# Nanobody variants against beta-microseminoprotein

An aspartate in a loop of archosaur beta-microseminoprotein stands out at the site studied here, because a run of CDR2 residues in the starting nanobody surrounds it with hydrogen bonds. Nearby, a target strand offers its backbone to CDR3 and its side chains to CDR1 and the framework. All complexes described here are models, and the binding outcomes are predicted from them rather than measured.

Target sequence: MKTFLACLLVLSVSVTASNASCYVLPLNPVKRGDEIIGSYDMKGEPHEFNSQWKTEDCLECSCSKFGISCCTTYARPVNFDEEKCVSIFNNTACAYEVVEKADHSKTCEVHEWVG

Starting nanobody: EVQLVESGGGLVQPGRSLTLSCAASGFILGDGPAGWYRQAPGKQRELVAAISRHSINYADSVKGRFTISRDNAKNSIYLQMNSLRPEDTALYYCARLYKNSSHDARVVWGQGTQVTVSS

Predicted complex (target, then binder):
């Protein structure tokens, strides 16, 4: 009973937390002999199927037989007091922080986040 | 309710320029990744340009000729197309894709705007 309830809570949280914004690249085949083993990205770098990597924009990319998919790892704040607060992207944490314009050590309430 | 609307296509001669616009309504584009795609008759849709928070990427066939940009105040992205060639003839779409917890991508597509490059 407790395990079943915990699984339901995890599934609910996972669905809410997993929305992400993405773009996809069509497959640009990387070949080893006659075999297609991956895809080139838009910068011309090769990636093997089933690999994952992060970009400098905090996107997580993955390579599959359908191409490359790159998605946000962070949520974006869209509903906060823009008069007193400012959103700042922390590239180390790969996350937006919403703080008071007058004192960046003080966080602000954010009412809506989108992926 | 959620829409992307492309505009700015037309018939032009080779070597000319066009600017495509994509306006979002019912959701905020923001700094999230988005892209311009095109589909020529009988061909698969291809990604032409992608924009994210800082990075911009282009297909090899359009590098140096096309420029993607974003105007958050207008909730829009744009594609400046210079030095147009007949092979750029296609229906152009903007798109924003979402990925849910089951790893299925969900796509918001516009209706597309036709670009025809012909003598």
């Amino acid at each position: 009973m407790k395990t079943f309830l915990a699984c339901l809570l995890v599934l609910s949280v996972s669905v809410t937390a997993s929305n992400a914004s993405c773009y996809v690249l069509p497959l640009n085949p990387v070949k080893r002999g006659d075999e297609i083993i991956g895809s080139y990205d838009m910068k011309g770098e090769p990636h093997e199927f089933n690999s994952q990597w992060k970009t400098e924009d905090c996107l997580e990319c993955s390579c599959s037989k359908f191409g490359i998919s790159c998605c946000t790892t962070y949520a974006r704040p869209v509903n906060f007091d823009e008069e007193k607060c400012v959103s700042i992207f922390n590239n180390t944490a790969c996350a937006y922080e919403v703080v008071e314009k007058a004192d960046h050590s003080k966080t602000c309430e954010v009412h809506e986040w989108v992926g | 309710e959620v829409q992307l609307v492309e505009s700015g296509g037309g018939l032009v001669q080779p070597g000319r320029s066009l600017t495509l616009s994509c306006a979002a309504s019912g959701f905020i584009l923001g700094d999230g990744p988005a892209g311009w795609y095109r589909q020529a008759p009988g061909k698969q849709r291809e990604l032409v340009a992608a924009i994210s928070r800082h990075s911009i990427n282009y297909a090899d066939s359009v590098k140096g000729r096309f420029t993607i940009s974003r105007d958050n105040a207008k909730n829009s992205i744009y594609l400046q197309m210079n030095s147009l060639r007949p092979e750029d003839t296609a229906l152009y779409y903007c798109a924003r894709l979402y990925k849910n917890s089951s790893h299925d991508a969900r796509v918001v597509w516009g209706q597309g705007t036709q670009v025809t490059v012909s003598s």

Residues are numbered sequentially along each chain, not by an antibody scheme. Every edit is in the binder. Each variant is built on and compared with the reference, the best design so far, which is initially the starting nanobody.

## 1. A105->L

The CDR3 edit A105->L is predicted to stabilize the complex greatly. Alanine makes no steady contact, whereas leucine reaches target C22. Elsewhere, binder L47 gains packing against target Y23, and binder R96 loses its packing against target S21. A larger nonpolar side chain probably covers this edge of the target strand better than alanine can. This variant becomes the reference.

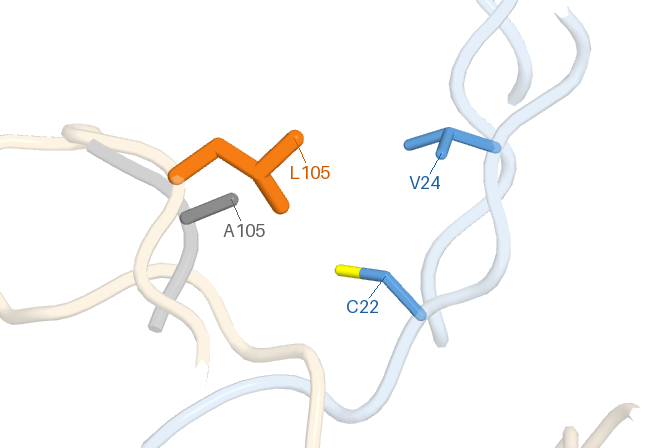
A105->L beside target C22 and V24, with the old side chain gray, the new one orange and target residues blue. Dashes in these pictures mark polar contacts in a single prediction; the text counts only contacts that most of the models share.

## 2. S52->T and N100->D

Together, S52->T and N100->D leave predicted stability about the same, and the reference stands. In CDR2, threonine keeps serine's hydrogen bond to target D57 and adds packing against target Y23 and L59. However, binder R53 loses its backbone hydrogen bond to that aspartate and binder S55 its bond to target E56, which may offset the gain. Position 100 in CDR3 only grazes target N19 with either side chain.

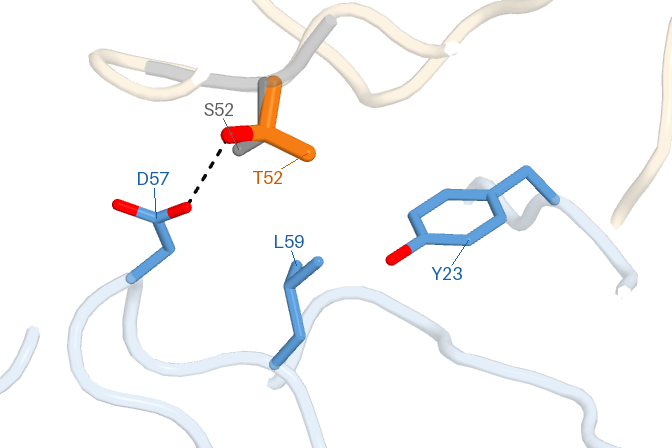
S52->T with target Y23, D57 and L59.

## 3. D31->K and Y58->I

Strong destabilization is predicted for D31->K with Y58->I, so neither is kept. In the reference, D31 in CDR1 hydrogen-bonds to target Y96, while Y58 in CDR2 just brushes target M42. The variant cannot be placed reliably on the target. A positive charge near target R76 is a plausible cause, but the two edits are not separated.

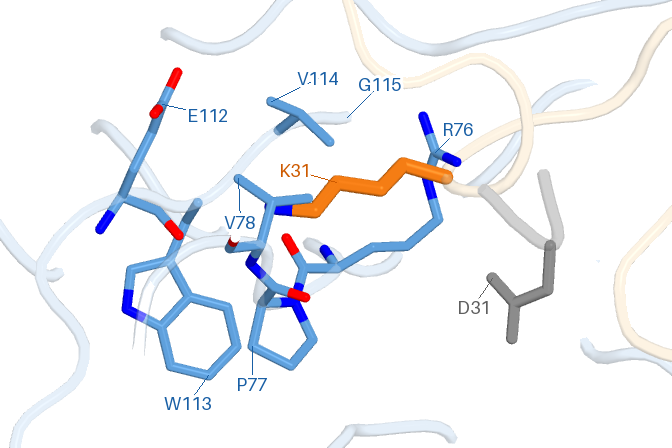
D31->K, laid onto the reference pose, near target R76, V78 and E112 to G115.

## 4. G32->W and N57->W

The pair G32->W and N57->W is predicted to destabilize the complex sharply and is dropped. G32 in CDR1 scarcely meets target R76, while tryptophan there lies against target S21, Y74, R76, V114 and G115. In CDR2, W57 adds target L25 to the existing contact with target M42. Meanwhile, binder Y37 loses its hydrogen bond to the backbone of target V24, and binder L47 leaves target Y23. The bulky rings may win their contacts by displacing the framework.

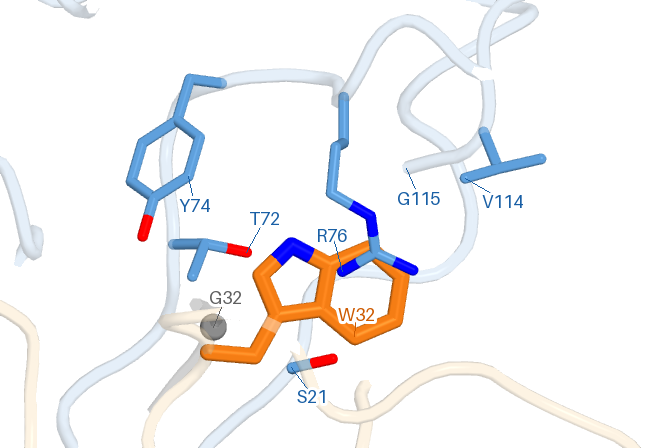
G32->W among target S21, Y74, R76, V114 and G115.

## 5. S55->T and K99->F

With S55->T and K99->F, the complex is predicted to be less stable, and the reference is unchanged. T55 in CDR2 preserves the hydrogen bonds to target E56 and D57. F99 in CDR3 keeps the backbone bond to target A20 and the packing against target C71. It also reaches target C22, which binder L105 no longer contacts. The ring may crowd CDR3, although these small shifts do not clearly explain the result.

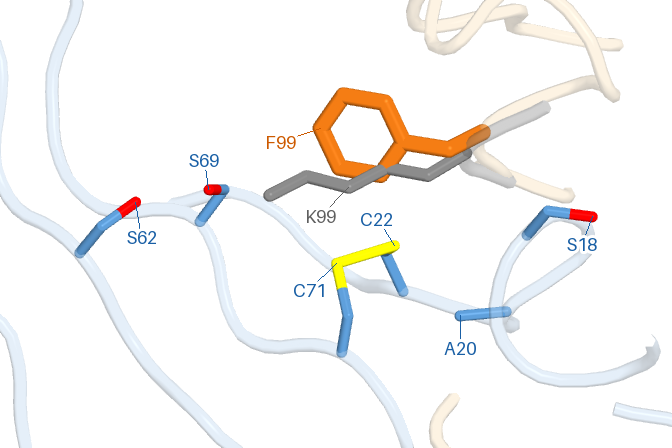
K99->F with target A20, C22 and C71 among its neighbors.

## 6. H54->S and N100->D

Combining H54->S with N100->D is predicted to stabilize the complex. H54 in CDR2 bonds to target D57 only through its backbone, and serine keeps that bond while adding another from its hydroxyl. Position 100 again stays at the fringe of target N19. A small hydrogen-bond donor suits a carboxylate, making serine the likelier contributor, though it is not tested alone. Both edits pass into the new reference.

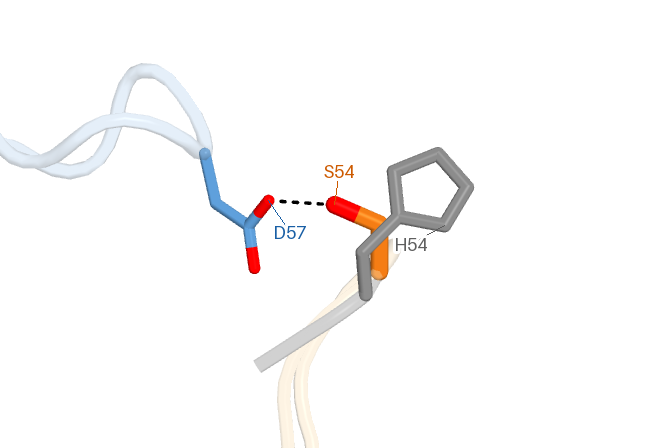
H54->S next to target D57.

## 7. P33->W and L97->F

P33->W and L97->F bring a large predicted destabilization and are not retained. In the reference, P33 in CDR1 nestles among target S21, C22, Y23, L59 and T72. L97 in CDR3 pairs its backbone with target C22 and rests against target C22 and V24. Modeling yields no dependable arrangement for the variant, suggesting that one or both positions lack room for an aromatic ring.

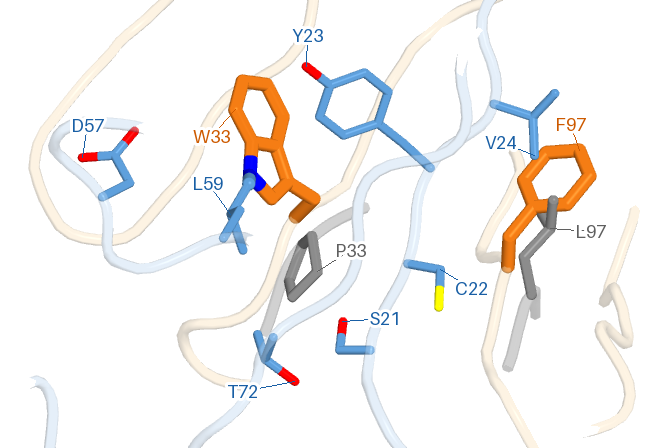
P33->W and L97->F with target S21 to V24, D57, L59 and T72.

## 8. S52->K and S54->Y

The CDR2 edits S52->K and S54->Y are predicted to destabilize the complex severely, so the reference holds. Both serines hydrogen-bond to target D57 beforehand, and the variant's placement is too uncertain to assign new contacts. Lysine could in principle pair with aspartate, but long or bulky side chains probably fit poorly in a loop wrapped so closely around it.

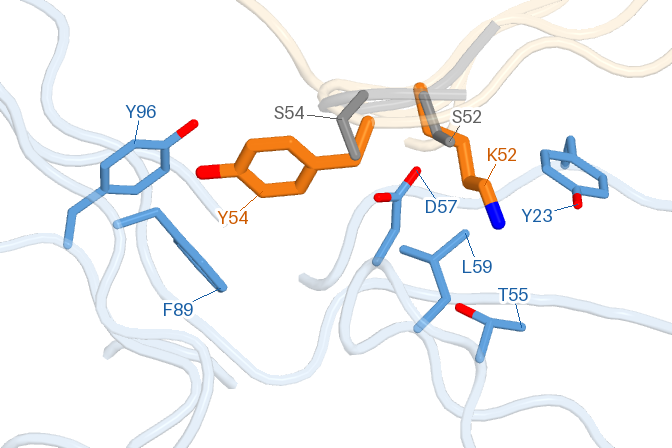
S52->K and S54->Y, laid onto the reference pose, near target Y23, D57, L59 and F89.

## 9. L97->V and D100->A

Stabilization is predicted for L97->V with D100->A, and this variant becomes the reference. V97 keeps the backbone pairing and packing with target C22 but gives up leucine's contact with target V24. A100, like the aspartate it replaces, hardly touches target N19. The contacts do not explain the gain. Valine's preference for an extended backbone could help, as could the removal of a charge.

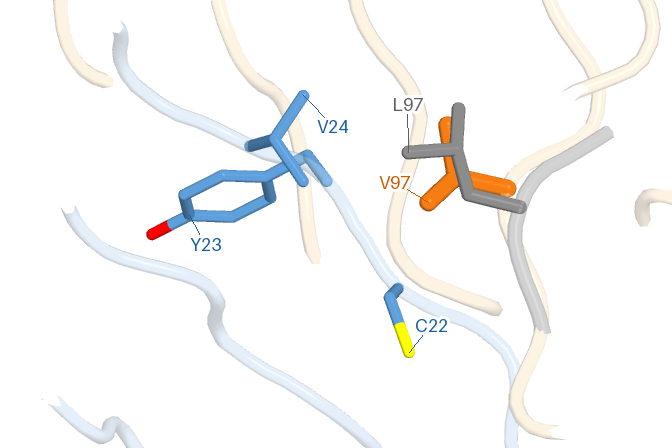
L97->V alongside target C22, Y23 and V24.

## 10. D31->M and S55->R

Introducing D31->M and S55->R is predicted to destabilize the complex greatly, and both are set aside. In the reference, D31 forms a salt bridge with target R76 as well as its hydrogen bond to target Y96, and S55 bonds to target D57 through backbone and side chain. No reliable pose emerges for the variant. Methionine cannot form the salt bridge and arginine may be too long for the CDR2 loop, so either could be responsible.

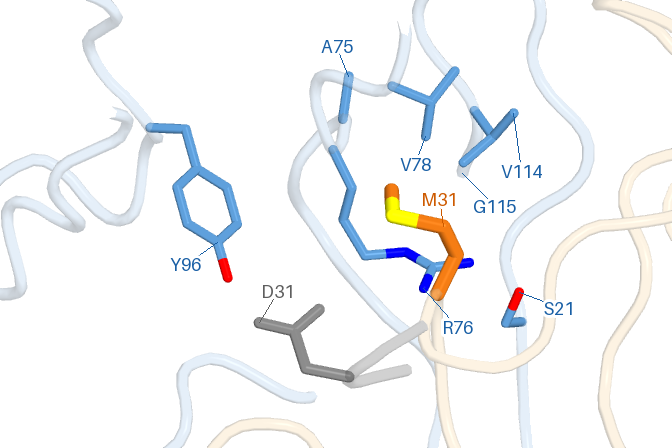
D31->M, laid onto the reference pose, near target R76, V78 and Y96.

## 11. P33->T and Y58->W

The variant carrying P33->T and Y58->W is predicted to form a far less stable complex and is discarded. T33 sits away from proline's pocket, only skimming target K43, E56 and D57, and W58 loses tyrosine's faint contact with target M42. The salt bridge from binder D31 to target R76 also disappears. This pattern suggests a shift of the whole binder, which cannot be assigned to one edit.

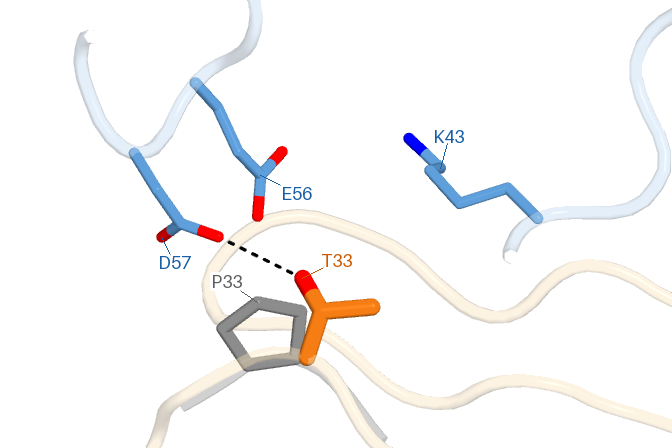
P33->T, with the reference binder laid onto the new pose, near target K43, E56 and D57.

## 12. P33->V and N57->W

For P33->V with N57->W, the prediction is strong destabilization, leaving the reference in place. Valine retains most of proline's contacts and adds a backbone hydrogen bond to target S21, but misses target T72. W57 gains packing against target L25 and a bond to the backbone of target M42. However, binder L47 loses that methionine and binder D31 loses its salt bridge. Both variants containing W57 disturb L47, hinting at crowding, though neither isolates the edit.

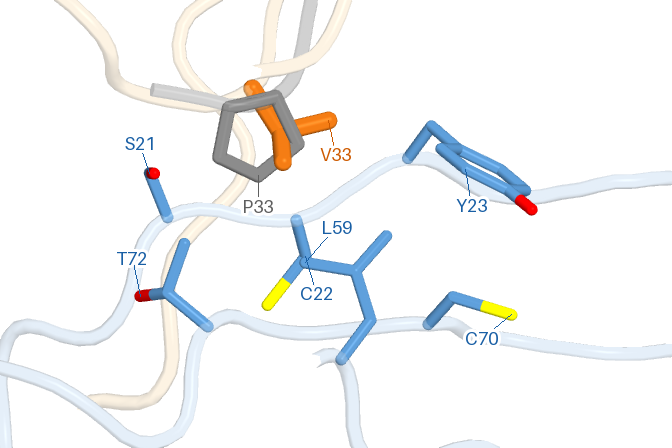
P33->V among target S21, C22, Y23, L59 and T72.

## 13. H103->G and L105->V

H103->G and L105->V, both in CDR3, are predicted to be roughly neutral and are not adopted. Position 103 has no steady contact before or after. V105 gives up packing against target C22 and lightly touches target V24 and S69, while binder V97 gains target Y23. Leucine's particular contact therefore seems dispensable when another branched nonpolar residue takes its place.

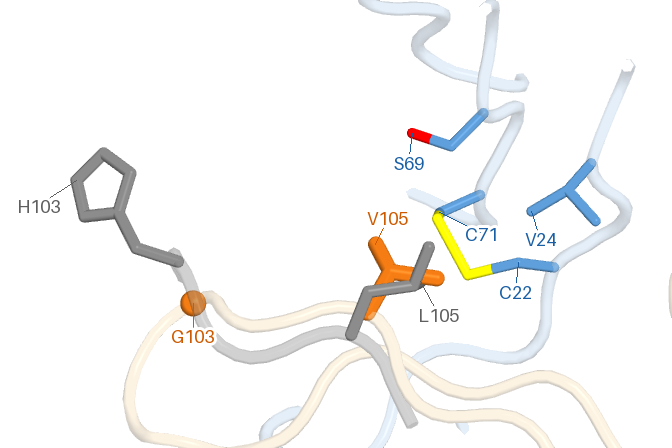
L105->V and H103->G with target C22, V24, S69 and C71.

## 14. R53->F

On its own, R53->F is predicted to destabilize the complex greatly, so arginine stays. This CDR2 residue makes a salt bridge and a backbone hydrogen bond with target D57, lies against target F89 and bonds to target N91. Phenylalanine packs against target F89 and Y96 but makes none of the polar contacts. Hydrogen bonds from binder D31 to target Y96 and from the binder S54 backbone to target D57 also vanish. Aromatic packing apparently cannot replace this charged network.

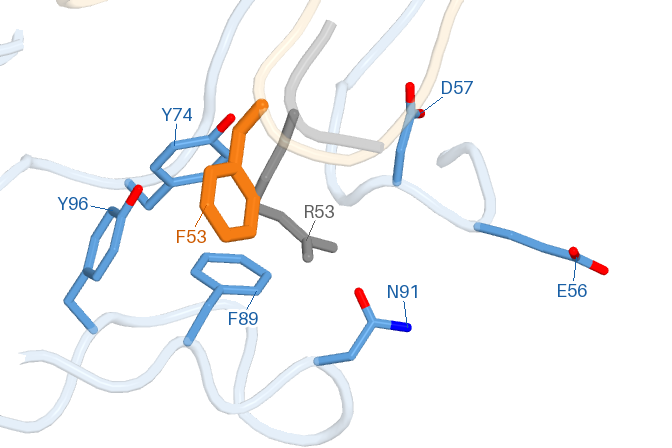
R53->F near target D57, F89, N91 and Y96.

## 15. G32->L

The single edit G32->L is predicted to destabilize the complex and is not carried forward. Leucine packs against target S21 and R76, where glycine makes almost no contact. Although binder I28 and R96 gain hydrogen bonds, target R76 loses its backbone bond from binder L29 and its salt bridge with binder D31. Glycine probably lets CDR1 settle around this arginine in a way that bulkier residues hinder.

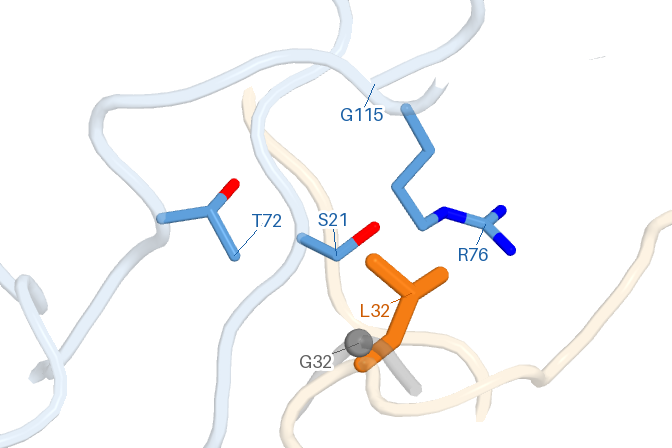
G32->L with target S21, T72, R76 and G115.

## 16. H103->G

Predicted stability is essentially unchanged by H103->G alone, and the reference is retained. Neither residue contacts the target steadily, although binder L105 gains some packing against target V24. Together with variant 13, this suggests that the histidine contributes little to the interface.

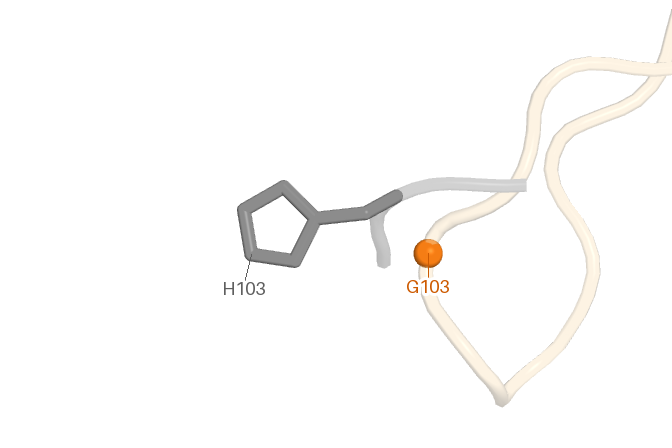
H103->G, with no target residue close enough to be drawn.

## The resulting design and what the target favors

Variant 9 is the best overall, differing from the start by H54->S, L97->V, N100->A and A105->L. Its interface is modeled with confidence, and its complex is predicted to be far more stable than the starting one.

Final nanobody: EVQLVESGGGLVQPGRSLTLSCAASGFILGDGPAGWYRQAPGKQRELVAAISRSSINYADSVKGRFTISRDNAKNSIYLQMNSLRPEDTALYYCARVYKASSHDLRVVWGQGTQVTVSS

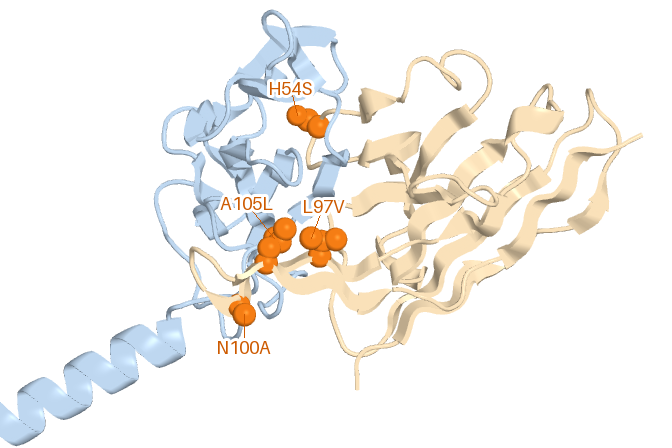
The whole final complex, with the target pale blue, the binder pale orange and side chains that differ from the start as orange spheres.

The predictions favor a binder that surrounds target D57 with small hydroxyl side chains at positions 52, 54 and 55 and an arginine at 53. In CDR1, they favor aspartate at 31 for target R76 and Y96, glycine at 32, and proline at 33 in the pocket by target Y23 and L59.

Along the target strand and adjoining loop, binder positions 97 and 99 supply backbone hydrogen bonds. Modest branched nonpolar residues suit 97 and 105, while framework Y37 and L47 cover target Y23 to L25. Binder positions 100 and 103 make little contact and appear more tolerant.

The predictions argue against replacing the charged residues at binder positions 31 and 53, adding bulk at 32, or exchanging the proline at 33. Large side chains in CDR2 or at 97 and 99 also look unfavorable, though that evidence comes from paired edits. Extra packing tends not to improve predicted stability when it costs established hydrogen bonds and salt bridges.